# Mutations in a minibinder against a bacterial YjbQ family protein

The target was a YjbQ family protein from Bacteria.

Target sequence: MKITFMTTKHETLSLRTSGEFQFLDITDDALKLVARSGIKNGLLNVQTLHTTAAIIVNENEPLLLDDFRKHLEELCSKEKDYKHDDFSVRTVNMCDGECANGHAHCKAAHLAANAVLNVLHGKLQLGTWQRILFVELDRARDRKVQLLVLGE

Starting minibinder sequence: QFKFSDEFEAEMRELLKESGLDAEFEALVNSNGKATEAEYEALYEKYKAQNGKKNPTDAGYIKAFLEGAYERQ

Predicted starting complex, target first:
Amino acid sequence: MKITFMTTKHETLSLRTSGEFQFLDITDDALKLVARSGIKNGLLNVQTLHTTAAIIVNENEPLLLDDFRKHLEELCSKEKDYKHDDFSVRTVNMCDGECANGHAHCKAAHLAANAVLNVLHGKLQLGTWQRILFVELDRARDRKVQLLVLGE
Amino acid sequence: QFKFSDEFEAEMRELLKESGLDAEFEALVNSNGKATEAEYEALYEKYKAQNGKKNPTDAGYIKAFLEGAYERQ
Repeated sequence: MKITFMTTKHETLSLRTSGEFQFLDITDDALKLVARSGIKNGLLNVQTLHTTAAIIVNENEPLLLDDFRKHLEELCSKEKDYKHDDFSVRTVNMCDGECANGHAHCKAAHLAANAVLNVLHGKLQLGTWQRILFVELDRARDRKVQLLVLGE
Repeated sequence: QFKFSDEFEAEMRELLKESGLDAEFEALVNSNGKATEAEYEALYEKYKAQNGKKNPTDAGYIKAFLEGAYERQ
């Protein structure tokens, strides 16, 4: 009888973002984790721990990224009023030094908090132009991204 | 200490061979632990210069492979 074990390997990335609409390409970190995991077939999950950031899988091309910034700003403009930002009214989850960030929460809601990608034959499966991008939607912040590969 | 899968190792060596870099890689691996991090980084930069634009994912894997080769020596 042959027994095949499912295993996991994981890593948490600590990122320092430089400001709103920074896209950080974390693909090479994911490739390294998958390669070092010894896992041949499985899944990689890439997940942010923040409600004002996102994970996307798309092309890392500077003009396309400008198009993304414009598109998200049209959907959830910083110039709009957000009830979340009314510090004279909001009491829930208030922190010292709060900055207006309702737009960032709303932008994040149009994106994803994670991406799940296939691992086959010991390799993370990406198309030629696919990169894993961490998207900073608020301001310069300390951020965490979890990478977890599960498989055999 | 981590180990790359046999399939991954074979594929990375084939990528280096296709790029004409396998002899340089073997010289580093057969250095009895004397190869420096800078020498492995230089090999990665050669691979990236040849292949990184047309296949950035393979370049990322070669980076992980060469870093691992240095760490394991």

All structures and changes in binding were predicted by computer, and none was measured in the lab.

## Design 1: p.Phe2Tyr + p.Phe8Leu

All told, the p.Phe2Tyr + p.Phe8Leu variant was predicted to bind the target much more weakly. Binder Phe2, in the N-terminal loop, had rested against target Arg36, and binder Phe8, in helix 1, against target Ala35. The variant could not be placed reliably on the target. An added hydroxyl or the loss of a broad ring may have spoiled the fit on this target helix. The starting design was kept.

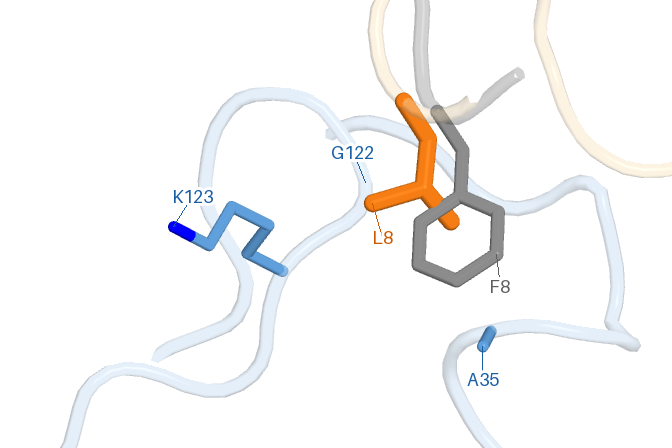
Binder p.Phe8Leu beside target Ala35, Gly122 and Lys123, with the old side chain gray, the new one orange and target residues blue. In every panel, a dashed line is a polar contact in that particular model; the description keeps to bonds found in a majority of the models.

## Design 2: p.Phe4Glu + p.Tyr61Arg + p.Ala64Leu

The p.Phe4Glu + p.Tyr61Arg + p.Ala64Leu change seemed to hurt predicted binding badly and was dropped. Binder Phe4, in the loop, had covered target Ala35. In helix 4, binder Ala64 had met target Lys32, while binder Tyr61 lay against target Leu31, Ala35 and Lys123 and hydrogen-bonded to the backbone of target Leu124. No trustworthy pose remained, plausibly because two charges had replaced aromatic rings on a largely nonpolar patch.

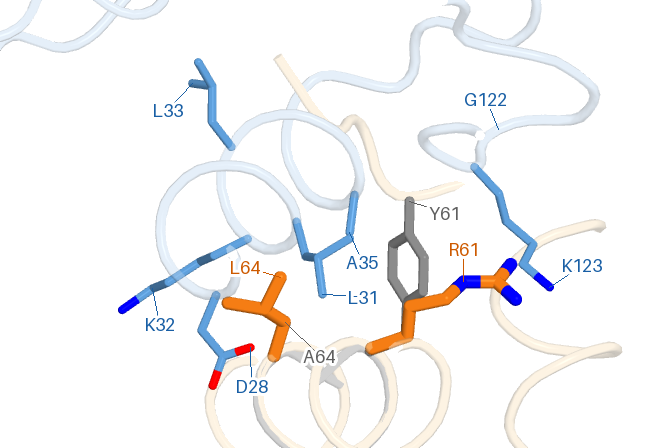
Binder p.Tyr61Arg and p.Ala64Leu, laid onto the earlier pose, near target Leu31, Lys32, Ala35 and Lys123.

## Design 3: p.Phe8Val + p.Glu11Ile + p.Tyr61Met

Here p.Phe8Val + p.Glu11Ile + p.Tyr61Met was examined. Predicted binding was diminished, and the mutations were not kept. Binder Val8 made no consistent contact, and Ile11, also in helix 1, gave up the glutamate's salt bridge to target Lys123. Binder Met61 still packed against target Leu31, Ala35 and Lys123 but had no hydroxyl for the backbone hydrogen bond.

The binder shifted. Its Leu15, Pro56 and Phe65 picked up target Lys123, Thr128 and Ala35, respectively, while its Phe2 and Glu71 lost target Arg36. Nonpolar replacements apparently allowed docking without preserving the original fit.

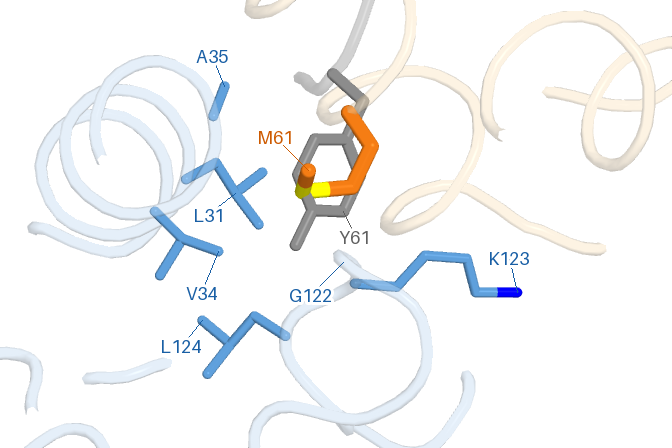
Binder p.Tyr61Met with target Leu31, Ala35, Lys123 and Leu124.

## Design 4: p.Lys3Met + p.Phe4Tyr + p.Ala64Gly

Compared with the best design so far, p.Lys3Met + p.Phe4Tyr + p.Ala64Gly produced far looser predicted binding and was discarded. Binder Lys3, in the loop, had only grazed target Arg36 and Gly38. With no dependable pose, the cause was uncertain. Binder Tyr4 may have brought an unpaired hydroxyl near target Ala35, or binder Gly64 may have loosened helix 4 and removed the methyl group facing target Lys32.

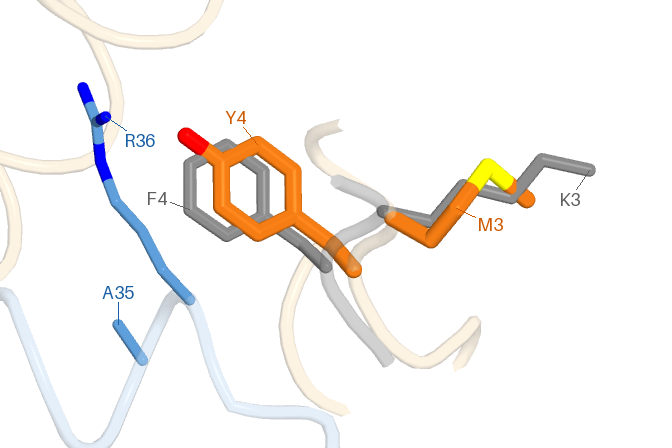
Binder p.Phe4Tyr and p.Lys3Met, laid onto the earlier pose, beside target Ala35 and Arg36.

## Design 5: p.Phe8His + p.Tyr61Ser + p.Glu71Asp

All told, the p.Phe8His + p.Tyr61Ser + p.Glu71Asp variant was expected to bind far more weakly, and it went no further. No convincing complex was modelled. Both binder rings around target Ala35 had given way to smaller, more polar groups, which probably left that patch poorly covered. The shorter Asp71, in binder helix 4, might also have fallen short of target Arg36, the glutamate's salt-bridge partner.

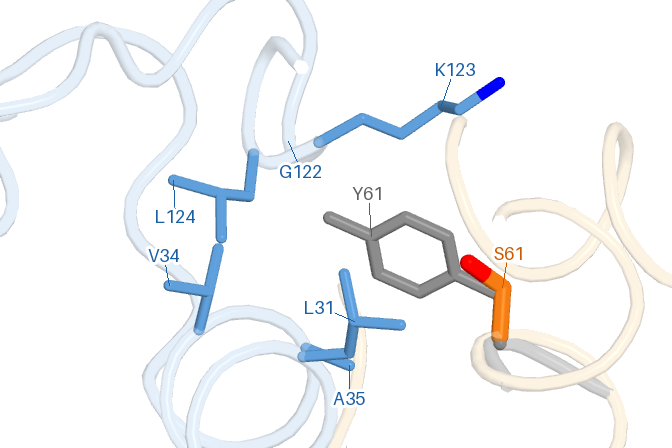
Binder p.Tyr61Ser, laid onto the earlier pose, with target Leu31, Ala35, Lys123 and Leu124.

## Design 6: p.Phe8Met + p.Glu11Ser + p.Glu67Leu

The p.Phe8Met + p.Glu11Ser + p.Glu67Leu change appeared to hurt greatly in the prediction and was set aside. Binder Glu11 and Glu67, the latter in helix 4, had formed salt bridges with target Lys123 and Lys32, respectively. Both acids were removed while a flexible chain replaced the ring at binder position 8. The pose became unreliable, and lost charge pairing could not be separated from lost packing.

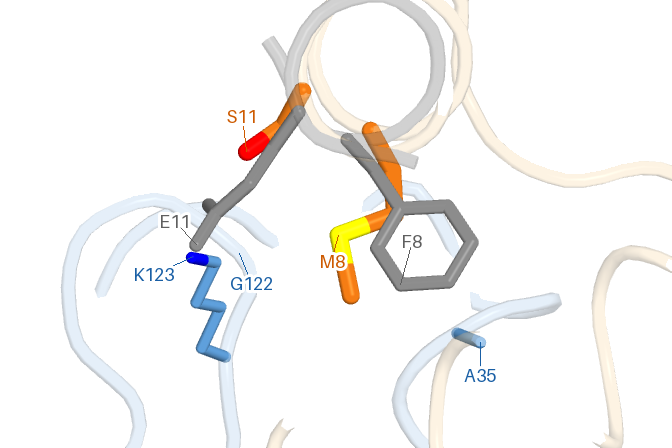
Binder p.Phe8Met and p.Glu11Ser near target Ala35, Gly122 and Lys123.

## Design 7: p.Phe4Leu + p.Glu11Lys + p.Thr57Ser

Here p.Phe4Leu + p.Glu11Lys + p.Thr57Ser was examined. Predicted binding was sharply diminished, with no credible pose, so the starting design stood. Binder Lys11 may have repelled target Lys123, and binder Leu4 offered less surface to target Ala35. Binder Ser57, in helix 4, lacked the methyl group of a threonine that had packed against target Leu31.

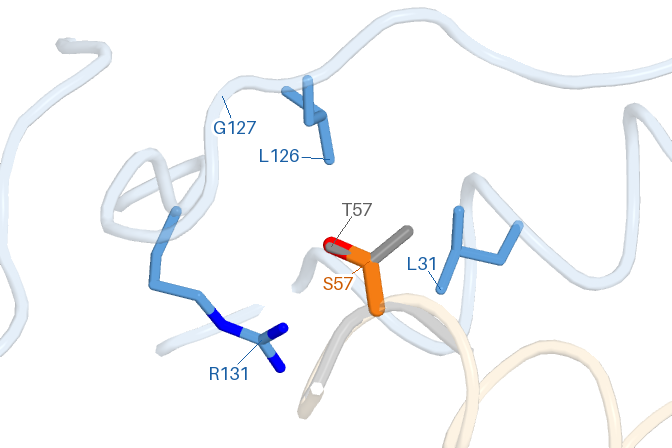
Binder p.Thr57Ser, laid onto the earlier pose, with target Leu31, Leu126, Gly127 and Arg131.

## Design 8: p.Glu11Gly + p.Thr57Ser

Set against the best design so far, p.Glu11Gly + p.Thr57Ser produced roughly equivalent predicted binding and was not adopted. Binder Gly11 lost the salt bridge to target Lys123, and binder Ser57 merely brushed target Leu31, Leu126, Gly127 and Arg131. Elsewhere, binder Ser5 came to rest on target Lys40. The salt bridge and the methyl group thus seemed dispensable here, which pointed to p.Phe4Leu or p.Glu11Lys as the likelier trouble in design 7.

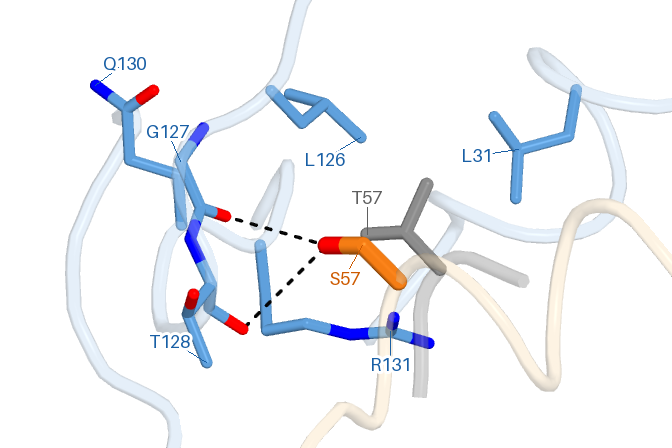
Binder p.Thr57Ser beside target Leu31, Leu126, Gly127, Thr128 and Arg131.

## Design 9: p.Glu7Met + p.Glu11Arg + p.Tyr61Val

All told, the p.Glu7Met + p.Glu11Arg + p.Tyr61Val variant bound much more weakly in the prediction and was rejected. Binder Glu7, in helix 1, had made only glancing contact with target Lys40 and His121. The lack of a settled pose more plausibly reflected binder Arg11 facing the like charge of target Lys123, or binder Val61 supplying neither the tyrosine's reach nor its hydrogen bond.

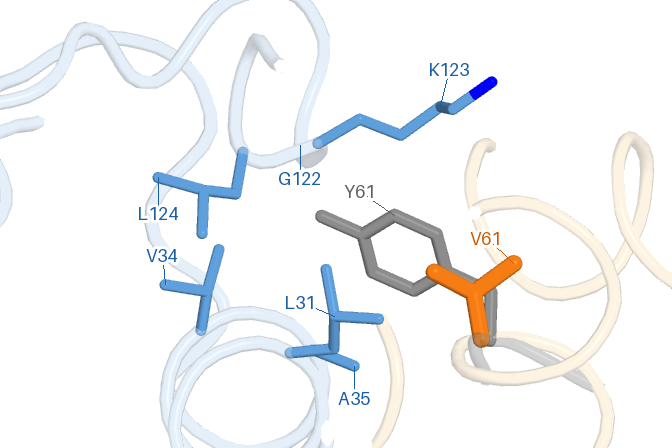
Binder p.Tyr61Val, laid onto the earlier pose, near target Leu31, Ala35, Lys123 and Leu124.

## Design 10: p.Glu11Lys + p.Glu71Lys

The p.Glu11Lys + p.Glu71Lys change seemed to damage predicted binding severely and was not retained. The two binder glutamates had paired with target Lys123 and Arg36, and reversing both charges left no reliable pose. Since removing the acid at binder position 11 had been tolerated in design 8, repulsion from this basic surface was a reasonable inference, though neither lysine was tested alone.

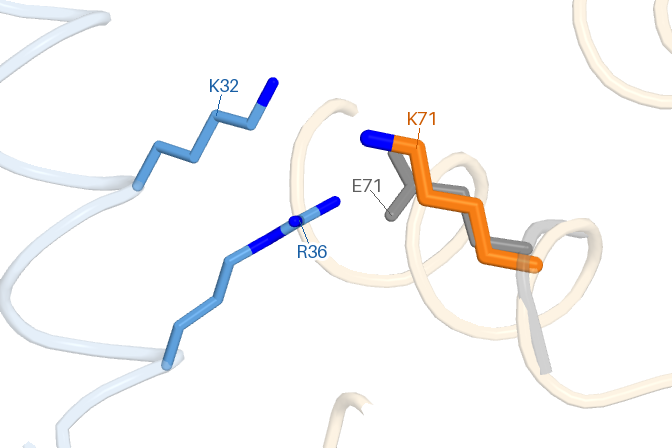
Binder p.Glu71Lys, laid onto the earlier pose, with target Lys32 and Arg36.

## Design 11: p.Glu45Gln + p.Asp58Tyr + p.Gly68Val

Here p.Glu45Gln + p.Asp58Tyr + p.Gly68Val was examined. Predicted binding was enhanced, and all three mutations were carried forward in a new best design so far. In binder helix 4, Asp58 had scarcely reached target Lys123, whereas Tyr58 hydrogen-bonded to it. Binder Val68 packed against target Lys32 and Arg36, where the glycine had only skimmed the arginine. Binder position 45, in helix 3, made no lasting contact in either form.

Binder Ser5, Thr57 and Ala64 also gained packing on target Lys40, Leu126 and Leu31, respectively. Binder Glu71 lost its bridge to target Arg36 and paired with target Lys32. Long basic side chains have nonpolar stems, so the valine may have filled a useful gap, but no single mutation could be credited.

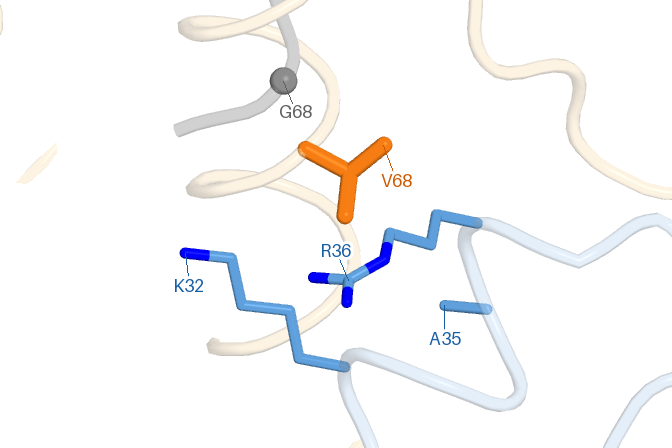
Binder p.Gly68Val with target Lys32, Ala35 and Arg36.

## Design 12: p.Glu7Asp + p.Gly60Trp + p.Glu67Val

Relative to the best design so far, p.Glu7Asp + p.Gly60Trp + p.Glu67Val produced looser predicted binding and was dropped. Binder Asp7 kept the packing and hydrogen bond that Glu7 now made with target His121. Binder Val67 touched target Lys32 but could not form the former salt bridge. In helix 4, binder Gly60 had hardly met target Leu31, while Trp60 lay against target Leu126 and Arg131.

Nearby, binder Pro56 lost target Trp129, and binder Thr57 lost both target Leu126 and a hydrogen bond to the backbone of target Gly127. The bulky indole may have made its contacts by prying its neighbors off this target loop.

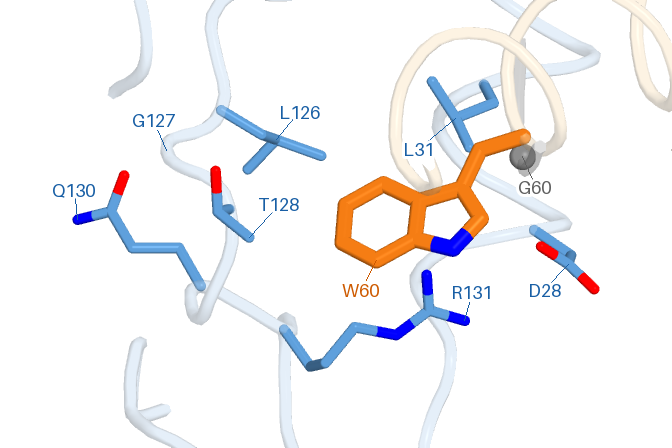
Binder p.Gly60Trp among target Leu31, Leu126, Gly127 and Arg131.

## Design 13: p.Gly60Glu + p.Val68Ala + p.Glu71Arg

All told, the p.Gly60Glu + p.Val68Ala + p.Glu71Arg variant was computed to bind far more weakly and was discarded. Its position on the target was unresolved. Binder Glu60 may have crowded a charge against target Leu31, and binder Ala68 offered less packing to target Lys32 and Arg36. Binder Arg71 probably turned the salt bridge with target Lys32 into a repulsion.

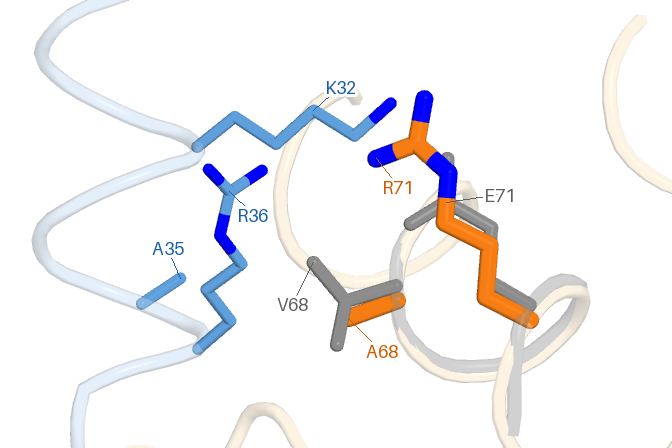
Binder p.Val68Ala and p.Glu71Arg, laid onto the earlier pose, near target Lys32, Ala35 and Arg36.

## Design 14: p.Lys63Arg + p.Glu67Tyr + p.Val68Ala

The p.Lys63Arg + p.Glu67Tyr + p.Val68Ala change seemed very harmful to predicted binding and was not kept. In helix 4, binder Lys63 had bridged to target Asp28, and binder Glu67 to target Lys32. Arginine preserved the first charge in a different shape, while tyrosine removed the second. No dependable pose emerged. Trimming binder Val68 seemed an incomplete explanation, because the starting design had docked with glycine there.

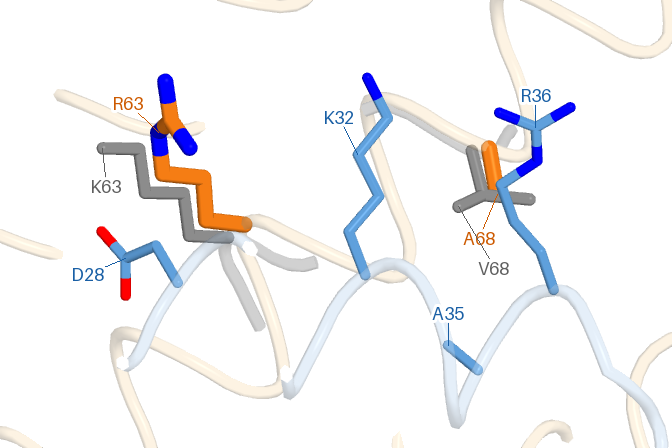
Binder p.Val68Ala and p.Lys63Arg with target Asp28, Lys32, Ala35 and Arg36.

## Design 15: p.Ser5Ala + p.Lys53Glu

Here p.Ser5Ala + p.Lys53Glu was examined. Modelled binding was enhanced, and the pair was carried forward in the best design so far. Binder Ala5, in the loop, packed against target Lys40 as the serine had. Binder Glu53, in helix 3, only skimmed target Trp129, as had the lysine. Binder Glu71 regained its bridge to target Arg36, while binder Val68 lost target Lys32. These contacts did not clearly explain the gain, although a more negative binder might suit this basic surface.

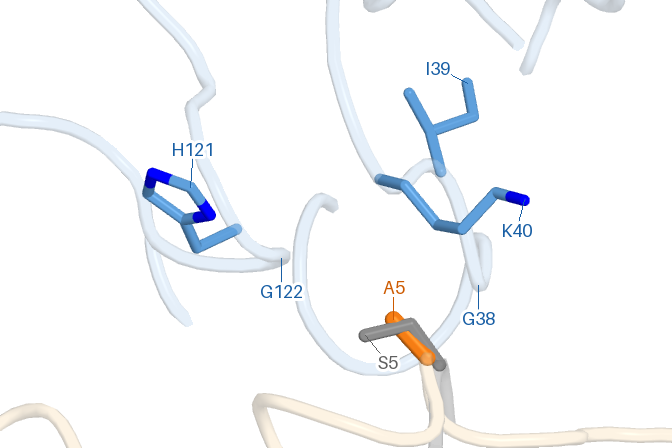
Binder p.Ser5Ala beside target Gly38, Ile39, Lys40 and His121.

## Design 16: p.Glu7Val + p.Lys54Phe + p.Pro56Leu

Compared with the best design so far, p.Glu7Val + p.Lys54Phe + p.Pro56Leu gave looser predicted binding and was set aside. Binder Val7 still touched target His121 but could not hydrogen-bond to it. Binder Phe54, in helix 3, only grazed target Thr128, much like the lysine. Binder Leu56, in helix 4, lacked the proline's close packing against target Trp129.

Binder Thr57 lost its packing and backbone hydrogen bond at target Thr128, and binder Glu71 lost target Arg36. A new backbone hydrogen bond from binder Lys3 to target Arg36 and packing of binder Ala5 on target Gly38 did not compensate. The rigid proline may have helped seat the helix against the target loop.

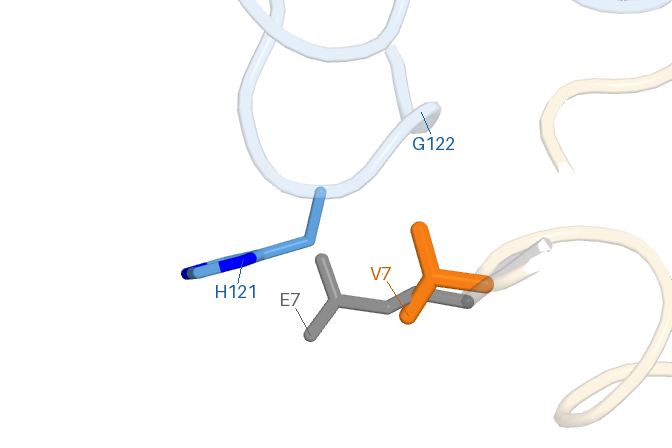
Binder p.Glu7Val with target His121 and Gly122.

## Design 17: p.Glu14Gln + p.Ala69Ser + p.Arg72Met

All told, the p.Glu14Gln + p.Ala69Ser + p.Arg72Met variant was predicted to bind more strongly, and it became the best design so far. Binder positions 14, in helix 1, and 69, in helix 4, had no persistent target contact before or after. Binder Arg72 had none either, but Met72 packed against target Arg36, while binder Glu71 lost its bridge to that residue. Replacing a like charge with a flexible nonpolar chain plausibly suited the target arginine, though this mutation was not isolated.

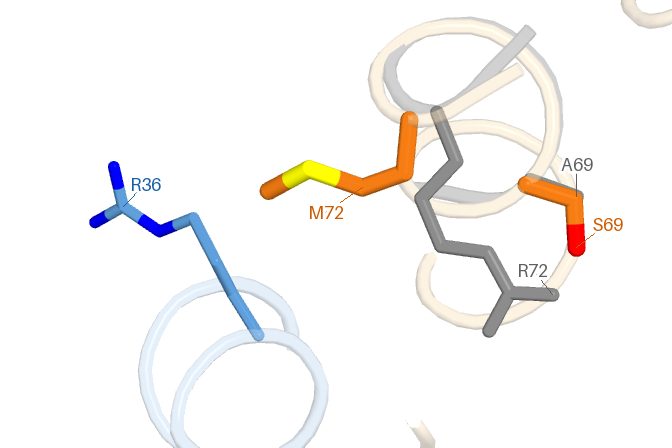
Binder p.Arg72Met and p.Ala69Ser near target Arg36.

## Design 18: p.Phe8Asn + p.Tyr61Arg + p.Ala64Tyr

The p.Phe8Asn + p.Tyr61Arg + p.Ala64Tyr change seemed to hurt predicted binding heavily and was rejected. Binder Phe8 had covered target Ala35, Gly122 and Lys123. Binder Tyr61 had contacted target Leu31, Lys123 and Leu124, including the backbone hydrogen bond, and binder Ala64 had sat against target Leu31. No reliable pose survived, probably because polar groups replaced the central rings, the tyrosine at binder position 64 was too large, or both.

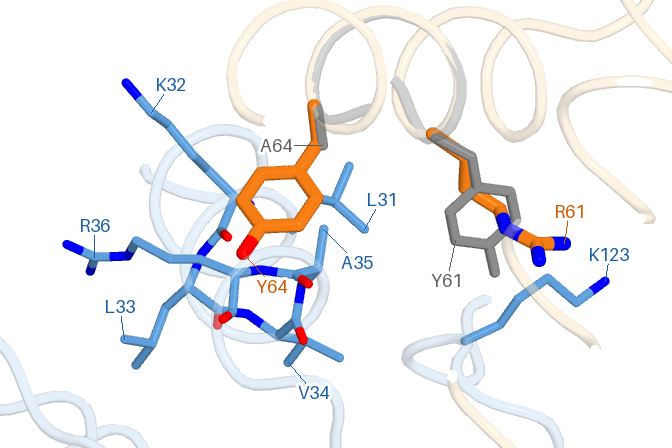
Binder p.Tyr61Arg and p.Ala64Tyr, laid onto the earlier pose, with target Leu31, Lys32, Ala35 and Lys123.

## The final design

Design 17 was the best overall, with a confidently modelled interface and much stronger predicted binding than the start. It carried p.Ser5Ala + p.Glu14Gln + p.Glu45Gln + p.Lys53Glu + p.Asp58Tyr + p.Gly68Val + p.Ala69Ser + p.Arg72Met.

Final sequence: QFKFADEFEAEMRQLLKESGLDAEFEALVNSNGKATEAEYEALYQKYKAQNGEKNPTYAGYIKAFLEVSYEMQ

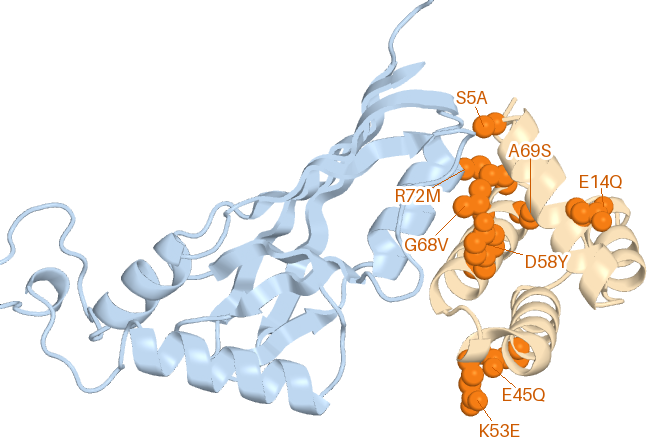
The whole final complex, with the target pale blue, the binder pale orange and side chains that differ from the start as orange spheres.

## What the predictions favored against this target

The predictions favored an aromatic core over target Leu31, Ala35 and Gly122 to Leu124. Binder Phe4, Phe8 and Tyr61 supplied it, with the tyrosine also bonding to the target backbone and binder Phe2 covering target Arg36. Every design that replaced one of these rings fared worse, although always with other mutations present.

Around that core, the favored binder had Pro56 against target Trp129, Thr57 bonding to the backbone of target Gly127 and Thr128, and small residues at its positions 60 and 64. Serine was tolerated at binder position 57 in an early background. The gains came with binder Tyr58 bonding to target Lys123, Ala5 against target Lys40, and nonpolar Val68 and Met72 against target Arg36, each as part of a set.

At the edges, the predictions favored complementary partners: binder Glu67 and Glu71 for target Lys32, Lys63 for target Asp28, and Glu7 for target His121. Binder Glu11 paired with target Lys123, but that bridge appeared dispensable, as did the one from binder Glu71 to target Arg36. The predictions argued against positive charges at binder positions 11 and 71, polar or smaller substitutes for the core rings, and bulk that displaced helix 4 from the target loop.